# Tuning a nanobody against the UPF0235 protein E6J17_04835

The target was UPF0235 protein E6J17_04835, from the Terrabacteria group: MTENEVRFAVRLTPRGGSDAVEGVVDGVLRARVAAPPVEGAANQALLRLLADELGVARRAVRLVAGAAGRQKLVVVEGMTPGEVLARWPGLRV

The starting binder was a nanobody (VHH): QVQLQESGGGLVQAGGSLRLSCAASGNTSEFYNLGWYRQAPGKEREFVAAIFVGGITFYADSVKGRFTISRDNAKNTVYLQMNSLKPEDTAVYYCASMSNPYWGQGTQVTVSS

Co-folded model of the target and the binder:
Amino acid sequence: MTENEVRFAVRLTPRGGSDAVEGVVDGVLRARVAAPPVEGAANQALLRLLADELGVARRAVRLVAGAAGRQKLVVVEGMTPGEVLARWPGLRV
Amino acid sequence: QVQLQESGGGLVQAGGSLRLSCAASGNTSEFYNLGWYRQAPGKEREFVAAIFVGGITFYADSVKGRFTISRDNAKNTVYLQMNSLKPEDTAVYYCASMSNPYWGQGTQVTVSS
């Protein structure tokens, strides 16, 4: 019953000087992007950052919820929970 | 593995309310990242709401303001309070973990106009 989808929470800081994953705190991935929180720019920068970090196609990373606000629910297709946890230990997936 | 059982569905008139329950047993450490999904006939299963560690919640835009997800840790149960129900909310509702979900039987919600 394996589907290759992983969903997790991200706390996003826009206007953060650069695009980077900052680590995991209390089961939540912390990320920053340089893009401002305007009209989805920060959201798109986040999704690109995560796709690059995980080595998956941009289309494999999508925002499920949280378009407004800093808490984001993200889904990644084409990876197992174990693969994501190997990249970001401590993440609650 | 957490084991999940949905209940609380039924037939209700538009504007009415229902409360769905998702009882968890087994490895309850996985209890903290659970969500509700729904599937109407002929449509793909869609995300409804989720509750994460620390009480962080997420909702689909179509249910925001009408549905509330909550958790009772003492009972290992997640609830979906559904208010102001509309015919388009008619679906089988499933409770599942957020990653690699195990899909149960679901619970049918039917909203008549």
């Amino acid at each position: 019953m394996t589907e290759n989808e992983v969903r997790f929470a991200v706390r996003l800081t826009p206007r953060g000087g650069s695009d980077a994953v900052e680590g995991v705190v209390d089961g939540v991935l912390r990320a920053r992007v340089a893009a401002p929180p305007v009209e989805g720019a920060a959201n798109q920068a986040l999704l690109r950052l995560l796709a690059d970090e995980l080595g998956v196609a941009r289309r494999a990373v999508r925002l499920v919820a949280g378009a407004a606000g800093r808490q984001k629910l993200v889904v990644v297709e084409g990876m197992t929970p174990g693969e994501v946890l190997a990249r970001w230990p401590g993440l609650r997936v | 593995q957490v084991q999940l059982q949905e209940s609380g569905g039924g037939l209700v008139q538009a504007g009415g309310s229902l409360r769905l329950s998702c009882a968890a047993s087994g490895n309850t450490s996985e209890f903290y990242n659970l969500g509700w999904y729904r599937q109407a006939p002929g449509k793909e299963r869609e995300f409804v709401a989720a509750i994460f560690v620390g009480g962080i919640t997420f909702y689909a835009d179509s249910v925001k303001g009408r549905f509330t997800i909550s958790r009772d840790n003492a009972k290992n149960t997640v609830y979906l309070q559904m208010n102001s129900l509309k015919p388009e909310d008619t679906a089988v509702y499933y409770c599942a973990s957020m990653s690699n979900p195990y899909w149960g039987q679901g619970t049918q919600v039917t909203v008549s106009s």

Residues are numbered sequentially along each chain, with no antibody numbering scheme. All structures and binding effects described here were predicted by a model, and none is an experimental observation.

The site consisted largely of target strands, carrying R7 and A9, V64 and A65, and Q71 to L73, with loops and the helical P81 alongside. From the binder's CDR2, F52 lay against target F8, A9 and L73, I56 against Q71, and F58 against A9, A65, Q71, K72 and L73. Framework F47 met target V64 and L73. In CDR3, M98 rested on target R7 and hydrogen-bonded to it through its own backbone, while S99 bonded to the R7 backbone. N33 of CDR1 hydrogen-bonded to the backbone of target R92.

Each design was made from, and compared with, the best one so far, called the working design.

## N100Q

Replacing N100 in CDR3 with glutamine left the modelled interaction about the same. The asparagine had only grazed target E3, N4, E5 and P81, and the longer amide found no lasting partner, so there was apparently little to lose. The starting sequence remained the working design.

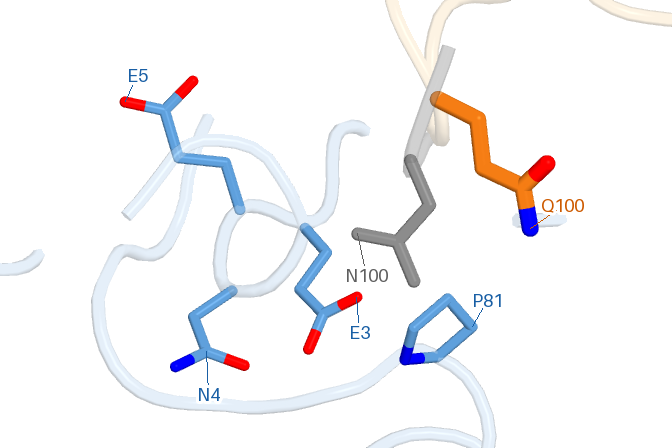
N100Q, with the old side chain in gray, the new one in orange, and target E3, N4, E5 and P81 in blue. Each close-up shows one of several predicted models, with close polar atoms joined by dashes; the text goes by what most predictions agree on, which may be fewer bonds.

## F58M/Y102T

With F58M in CDR2 and Y102T in CDR3, the modelled interaction became much weaker. F58 had spanned target A9, A65 and Q71 to L73, whereas Y102 had made no consistent contact. The variant could not be placed reliably on the target. Losing the F58 ring was the likelier cause, though this pair did not separate the two replacements.

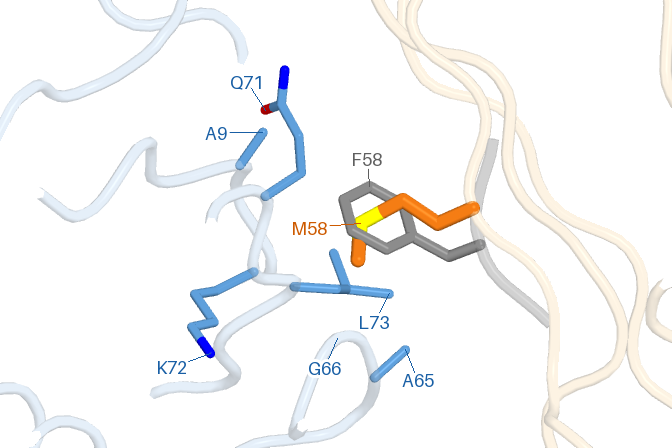
F58M beside target A9, A65, G66, Q71, K72 and L73.

## F58V

F58V on its own came out far behind in the prediction. No dependable binding mode emerged. Valine is hydrophobic but short and branched, and it probably could not cover the surface between target A9, A65 and L73 as the flat ring had.

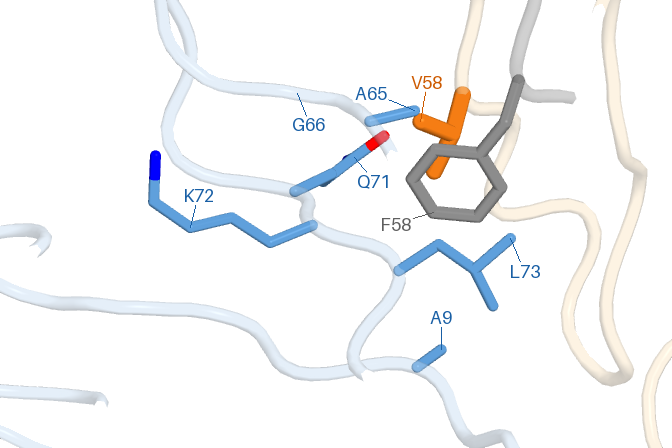
F58V with target A9, A65, G66 and Q71 to L73.

## P101R

The CDR3 replacement P101R weakened the modelled interaction and was dropped. Neither proline nor arginine engaged the target consistently. Elsewhere, binder Y37 came against target R7, and N100 gained hydrogen bonds to target E5 and R7, so the contacts did not explain the loss.

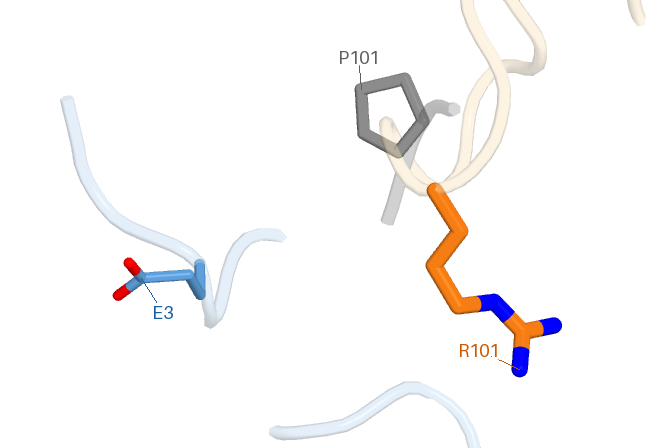
P101R shown with target E3.

## F58S/Y59F

The design carrying F58S/Y59F in CDR2 fell far behind in the prediction. Its position on the target was uncertain. Serine put a small polar group where the ring had covered a largely nonpolar patch, a plausible cause of the loss. Y59 had only brushed target A65, but the effect of removing its hydroxyl was not isolated.

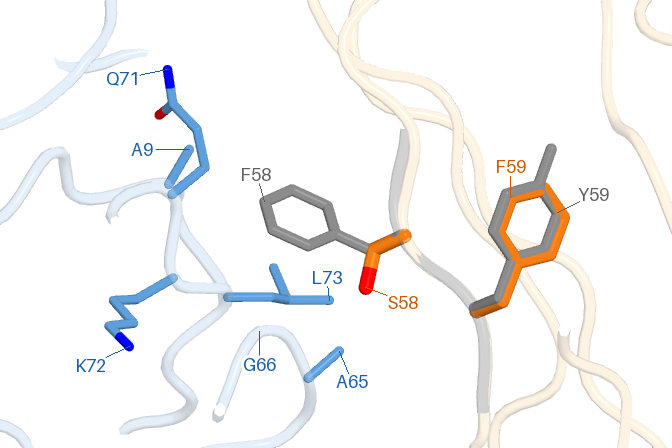
F58S/Y59F, with the variant laid onto the earlier design's pose, beside target A9, A65, G66 and Q71 to L73.

## F58Y

F58Y made the modelled interaction much weaker. Tyrosine keeps the ring and adds only a hydroxyl, yet no convincing complex was found. The patch around target A9, A65 and L73 may have offered that hydroxyl neither room nor a hydrogen-bond partner. Being aromatic was evidently not enough.

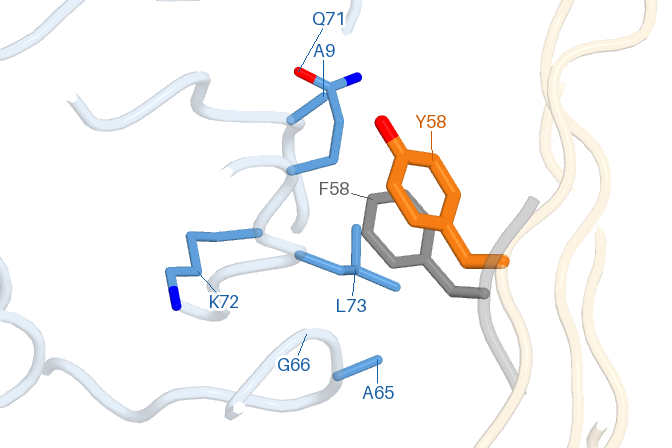
F58Y next to target A9, A65, G66, Q71, K72 and L73.

## F58I

With isoleucine in place of F58, the design came out far behind in the prediction. It too lacked a reliable placement. Isoleucine is larger than valine and strongly hydrophobic, which suggested that the target patch depended on the shape of the phenyl ring as well as its nonpolar character.

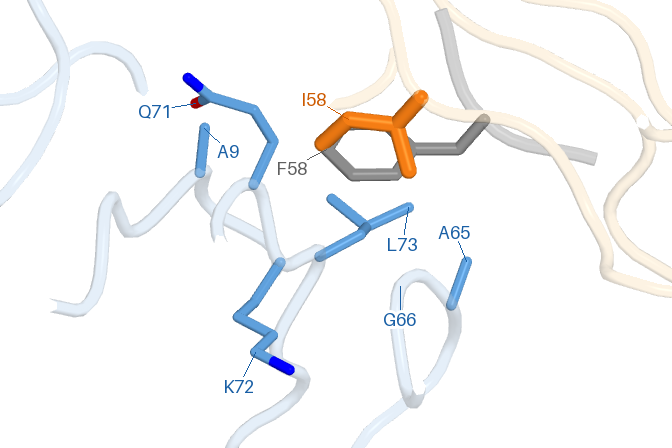
F58I among target A9, A65, G66 and Q71 to L73.

## N100H/P101S

Combining N100H and P101S in CDR3 gave a weaker modelled interaction. H100 leaned on target R7, in place of the asparagine's glancing contacts with E3, N4, E5 and P81. S101, like the proline, had no regular partner. Removing proline may have loosened the loop, but either replacement could have been responsible.

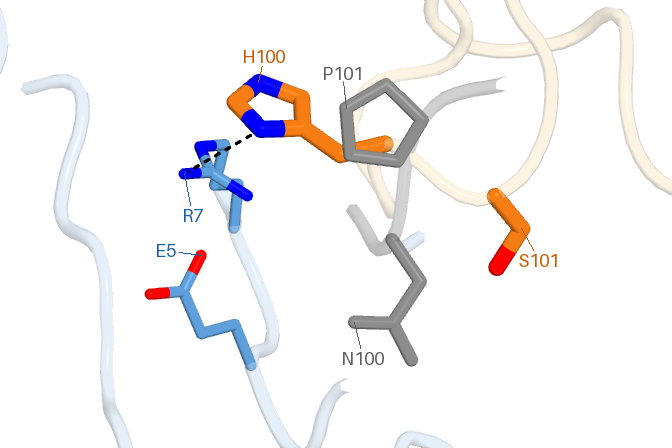
N100H/P101S, with the old binder laid onto the new pose, beside target E5 and R7.

## I56T/F58I

The CDR2 pair I56T/F58I finished far behind in the prediction. Both original residues had lain against target Q71, and the new complex was too uncertain for its contacts to be read. Because F58I alone had already caused a large loss, this said little about threonine at 56. The starting sequence was still the working design.

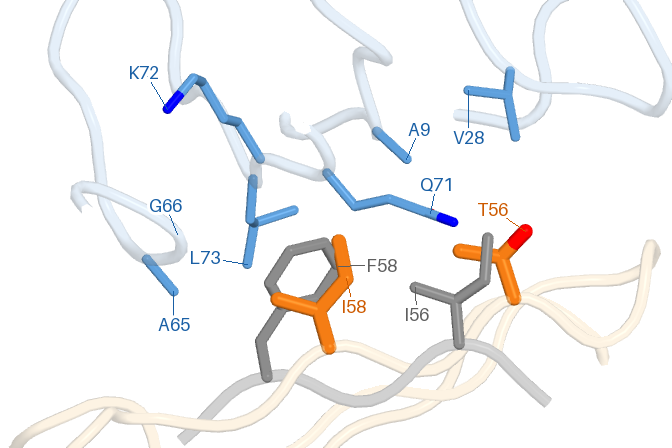
I56T/F58I with target A9, V28, A65, G66 and Q71 to L73.

## F52M/P101Q

With F52M in CDR2 and P101Q in CDR3, the modelled interaction got stronger. M52 kept the phenylalanine's contacts with target F8 and L73 but gave up A9. Q101 reached target P81, where the proline had held no lasting contact. Binder Y37 also settled against target R7, and the M98 hydrogen bond to R7 now ran from backbone to backbone.

A flexible methionine and a loop freed of proline may have let the binder seat better along the target strand, although neither replacement could be credited alone. F52M/P101Q became the working design.

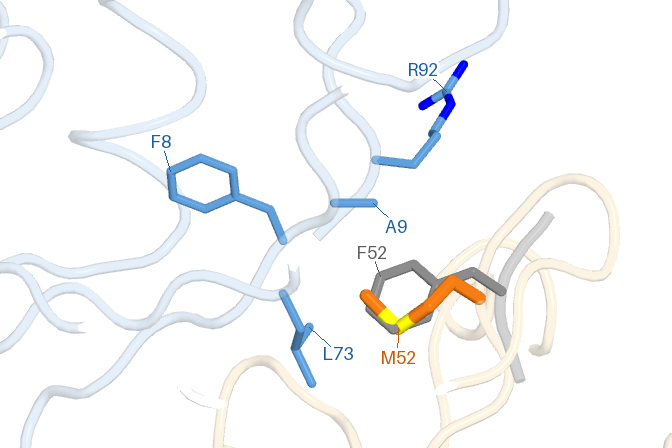
F52M beside target F8, A9, L73 and R92.

## S99G/N100E

Adding S99G/N100E to CDR3 put the design far behind in the prediction. In the working design, S99 now lay against target P81, while N100 hydrogen-bonded to the backbone of target E3 and rested on E5. G99 only skimmed P81 and V93, E100 scarcely reached P81, and the backbone pairing of M98 with target R7 disappeared. Glycine may have made the loop too mobile, and glutamate may have been repelled by the acidic E3 and E5.

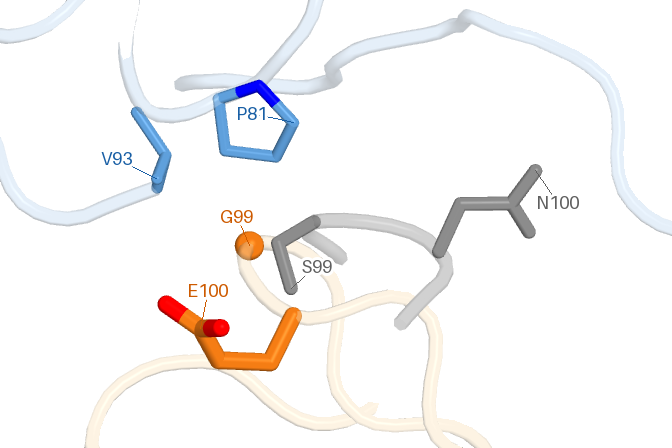
S99G/N100E, with the old binder laid onto the new pose, beside target P81 and V93.

## S99L/N100K

The modelled interaction was much weaker with S99L/N100K. L99 contacted both P81 and V93 of the target, but K100 lost the asparagine's hold on E3 and E5 and merely grazed T2. The backbone bond between M98 and target R7 was again missing. Designs with either charge at 100 had now lost, so disturbed loop geometry seemed a better explanation than charge alone, with the caveat that S99 had changed both times.

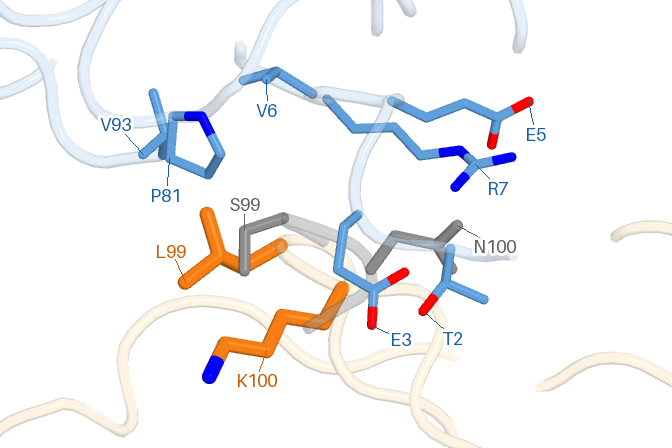
S99L/N100K with target T2, E3, E5, V6, R7, P81 and V93.

## E30F

E30F, in CDR1, came out behind in the prediction. Neither side chain had a persistent contact with the target, and binder N100 gained hydrogen bonds to target E5 and R7. Trading a charge for a hydrophobic ring away from the interface can be unfavorable, but the contacts themselves gave no explanation.

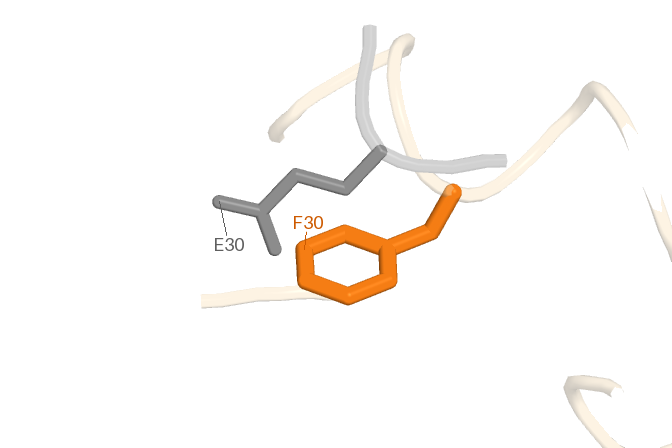
E30F, with no target residue near enough to be drawn.

## T28I

Replacing T28 in CDR1 with isoleucine made the modelled interaction weaker. The position stayed out of steady contact with the target, and the cause of the loss was unclear. Binder N100 once more acquired a hydrogen bond to target R7 without any overall benefit.

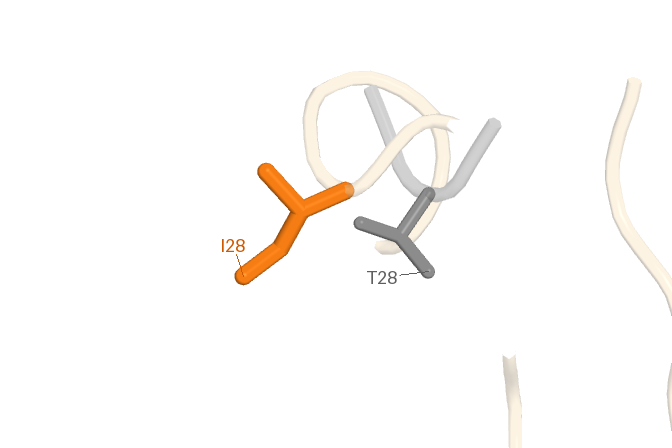
T28I, with no target residue within drawing distance.

## F58T

F58T left the design far behind in the prediction. In the working design the ring had covered target A65, G66, Q71, K72 and L73, and with threonine the binder had no well-defined placement. A small, partly polar side chain presumably could not fill that space. The dependence on F58 had thus persisted after F52M/P101Q.

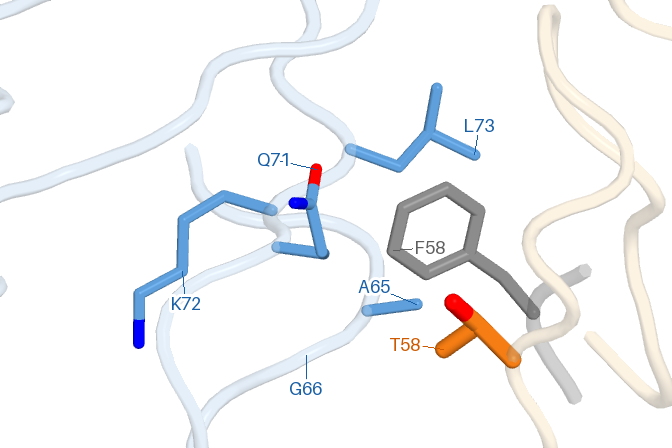
F58T beside target A65, G66, Q71, K72 and L73.

## I56P

When proline replaced I56 in CDR2, the modelled interaction got much weaker. Isoleucine had lain along target Q71, which proline hardly reached, and a new hydrogen bond from binder N100 to target R7 did not compensate. Proline also removes a backbone NH and restricts the chain, so it may have distorted the segment leading to F58.

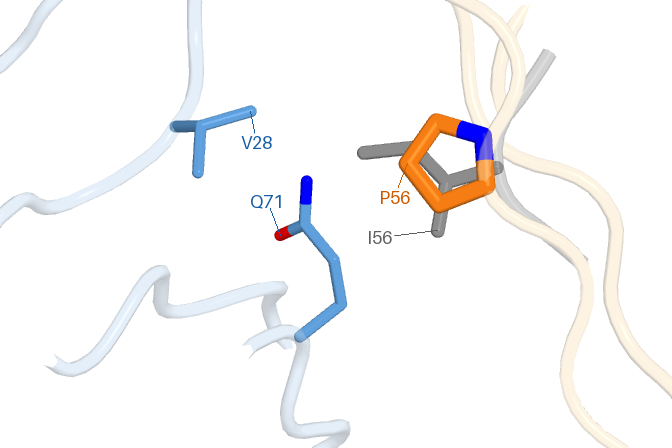
I56P with target V28 and Q71.

## G54T

G54T, in CDR2, came out ahead in the prediction. Glycine had made no regular contact, and threonine touched target D26 only lightly. Elsewhere, binder M98 gained a contact with target V93, while M52 lost those with F8 and L73. The benefit may have come from a firmer loop or a shift in seating, but the contacts did not settle this. The working design became F52M/G54T/P101Q.

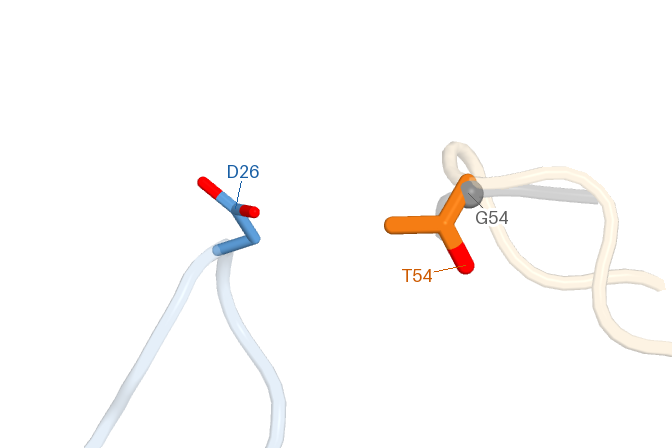
G54T beside target D26.

## V53E

The CDR2 replacement V53E strengthened the modelled interaction and was kept. Valine had only just reached target R92, whereas glutamate lay against the arginine and formed a salt bridge with it. The extra length and complementary charge probably turned a marginal contact into a useful one.

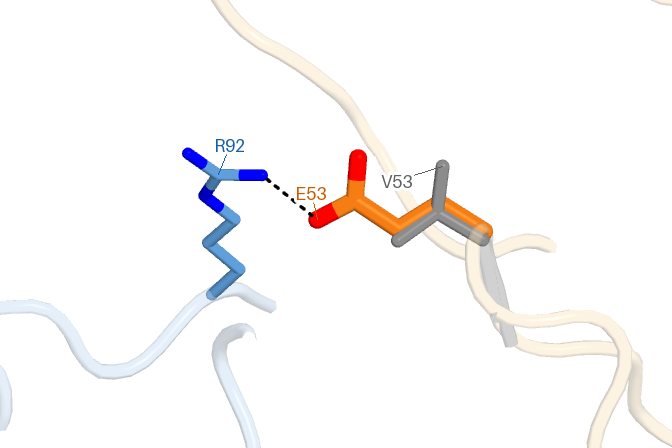
V53E beside target R92.

## F52M/V53E/G54T/P101Q

The best design overall carried F52M/V53E/G54T/P101Q: QVQLQESGGGLVQAGGSLRLSCAASGNTSEFYNLGWYRQAPGKEREFVAAIMETGITFYADSVKGRFTISRDNAKNTVYLQMNSLKPEDTAVYYCASMSNQYWGQGTQVTVSS

It came out far ahead of the starting nanobody in the prediction, and its interface was modelled with confidence. Binder F47, M52, I56 and F58 together covered the strand surface formed by target A9, V64, A65 and Q71 to L73, with M52 now against A9. Target R7 was held by Y37 and M98, and target R92 by Y32, N33 and E53. Binder N33, M98 and S99 gathered around target V93, S99 and Q101 met P81, N100 bonded to the E3 backbone, and framework W103 rested on target M1.

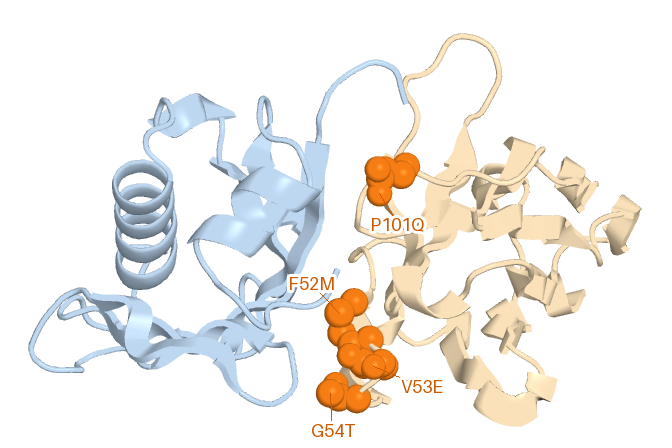
The whole final complex, with the target in pale blue, the binder in pale orange, and the side chains of F52M/V53E/G54T/P101Q as orange spheres.

## What this target wants from a binder

Above all, the predictions favored phenylalanine at binder position 58, lying across target A9, A65 and Q71 to L73. Valine, isoleucine, threonine and even tyrosine each caused a large loss alone, as did pairs containing methionine or serine there. Beside it, isoleucine at 56 suited target Q71 far better than proline. F47 contacted the same surface but was never varied.

Around that core, the predictions favored glutamate at 53 to pair with target R92, and threonine over glycine at 54. Methionine at 52 and glutamine at 101 were favored as a pair. In CDR3, the better designs kept M98 paired backbone to backbone with target R7, along with the small polar S99 near target P81 and the neutral amide N100 near target E3.

The predictions argued against replacing F58, putting proline at 56, or changing S99 while introducing a charge at 100. They also disfavored arginine at 101, the N100H/P101S pair, and the hydrophobic replacements at 28 and 30, which found no target surface to cover. Extra hydrogen bonds were a poor guide by themselves: every design that gained one between N100 and target R7 came out behind in the prediction.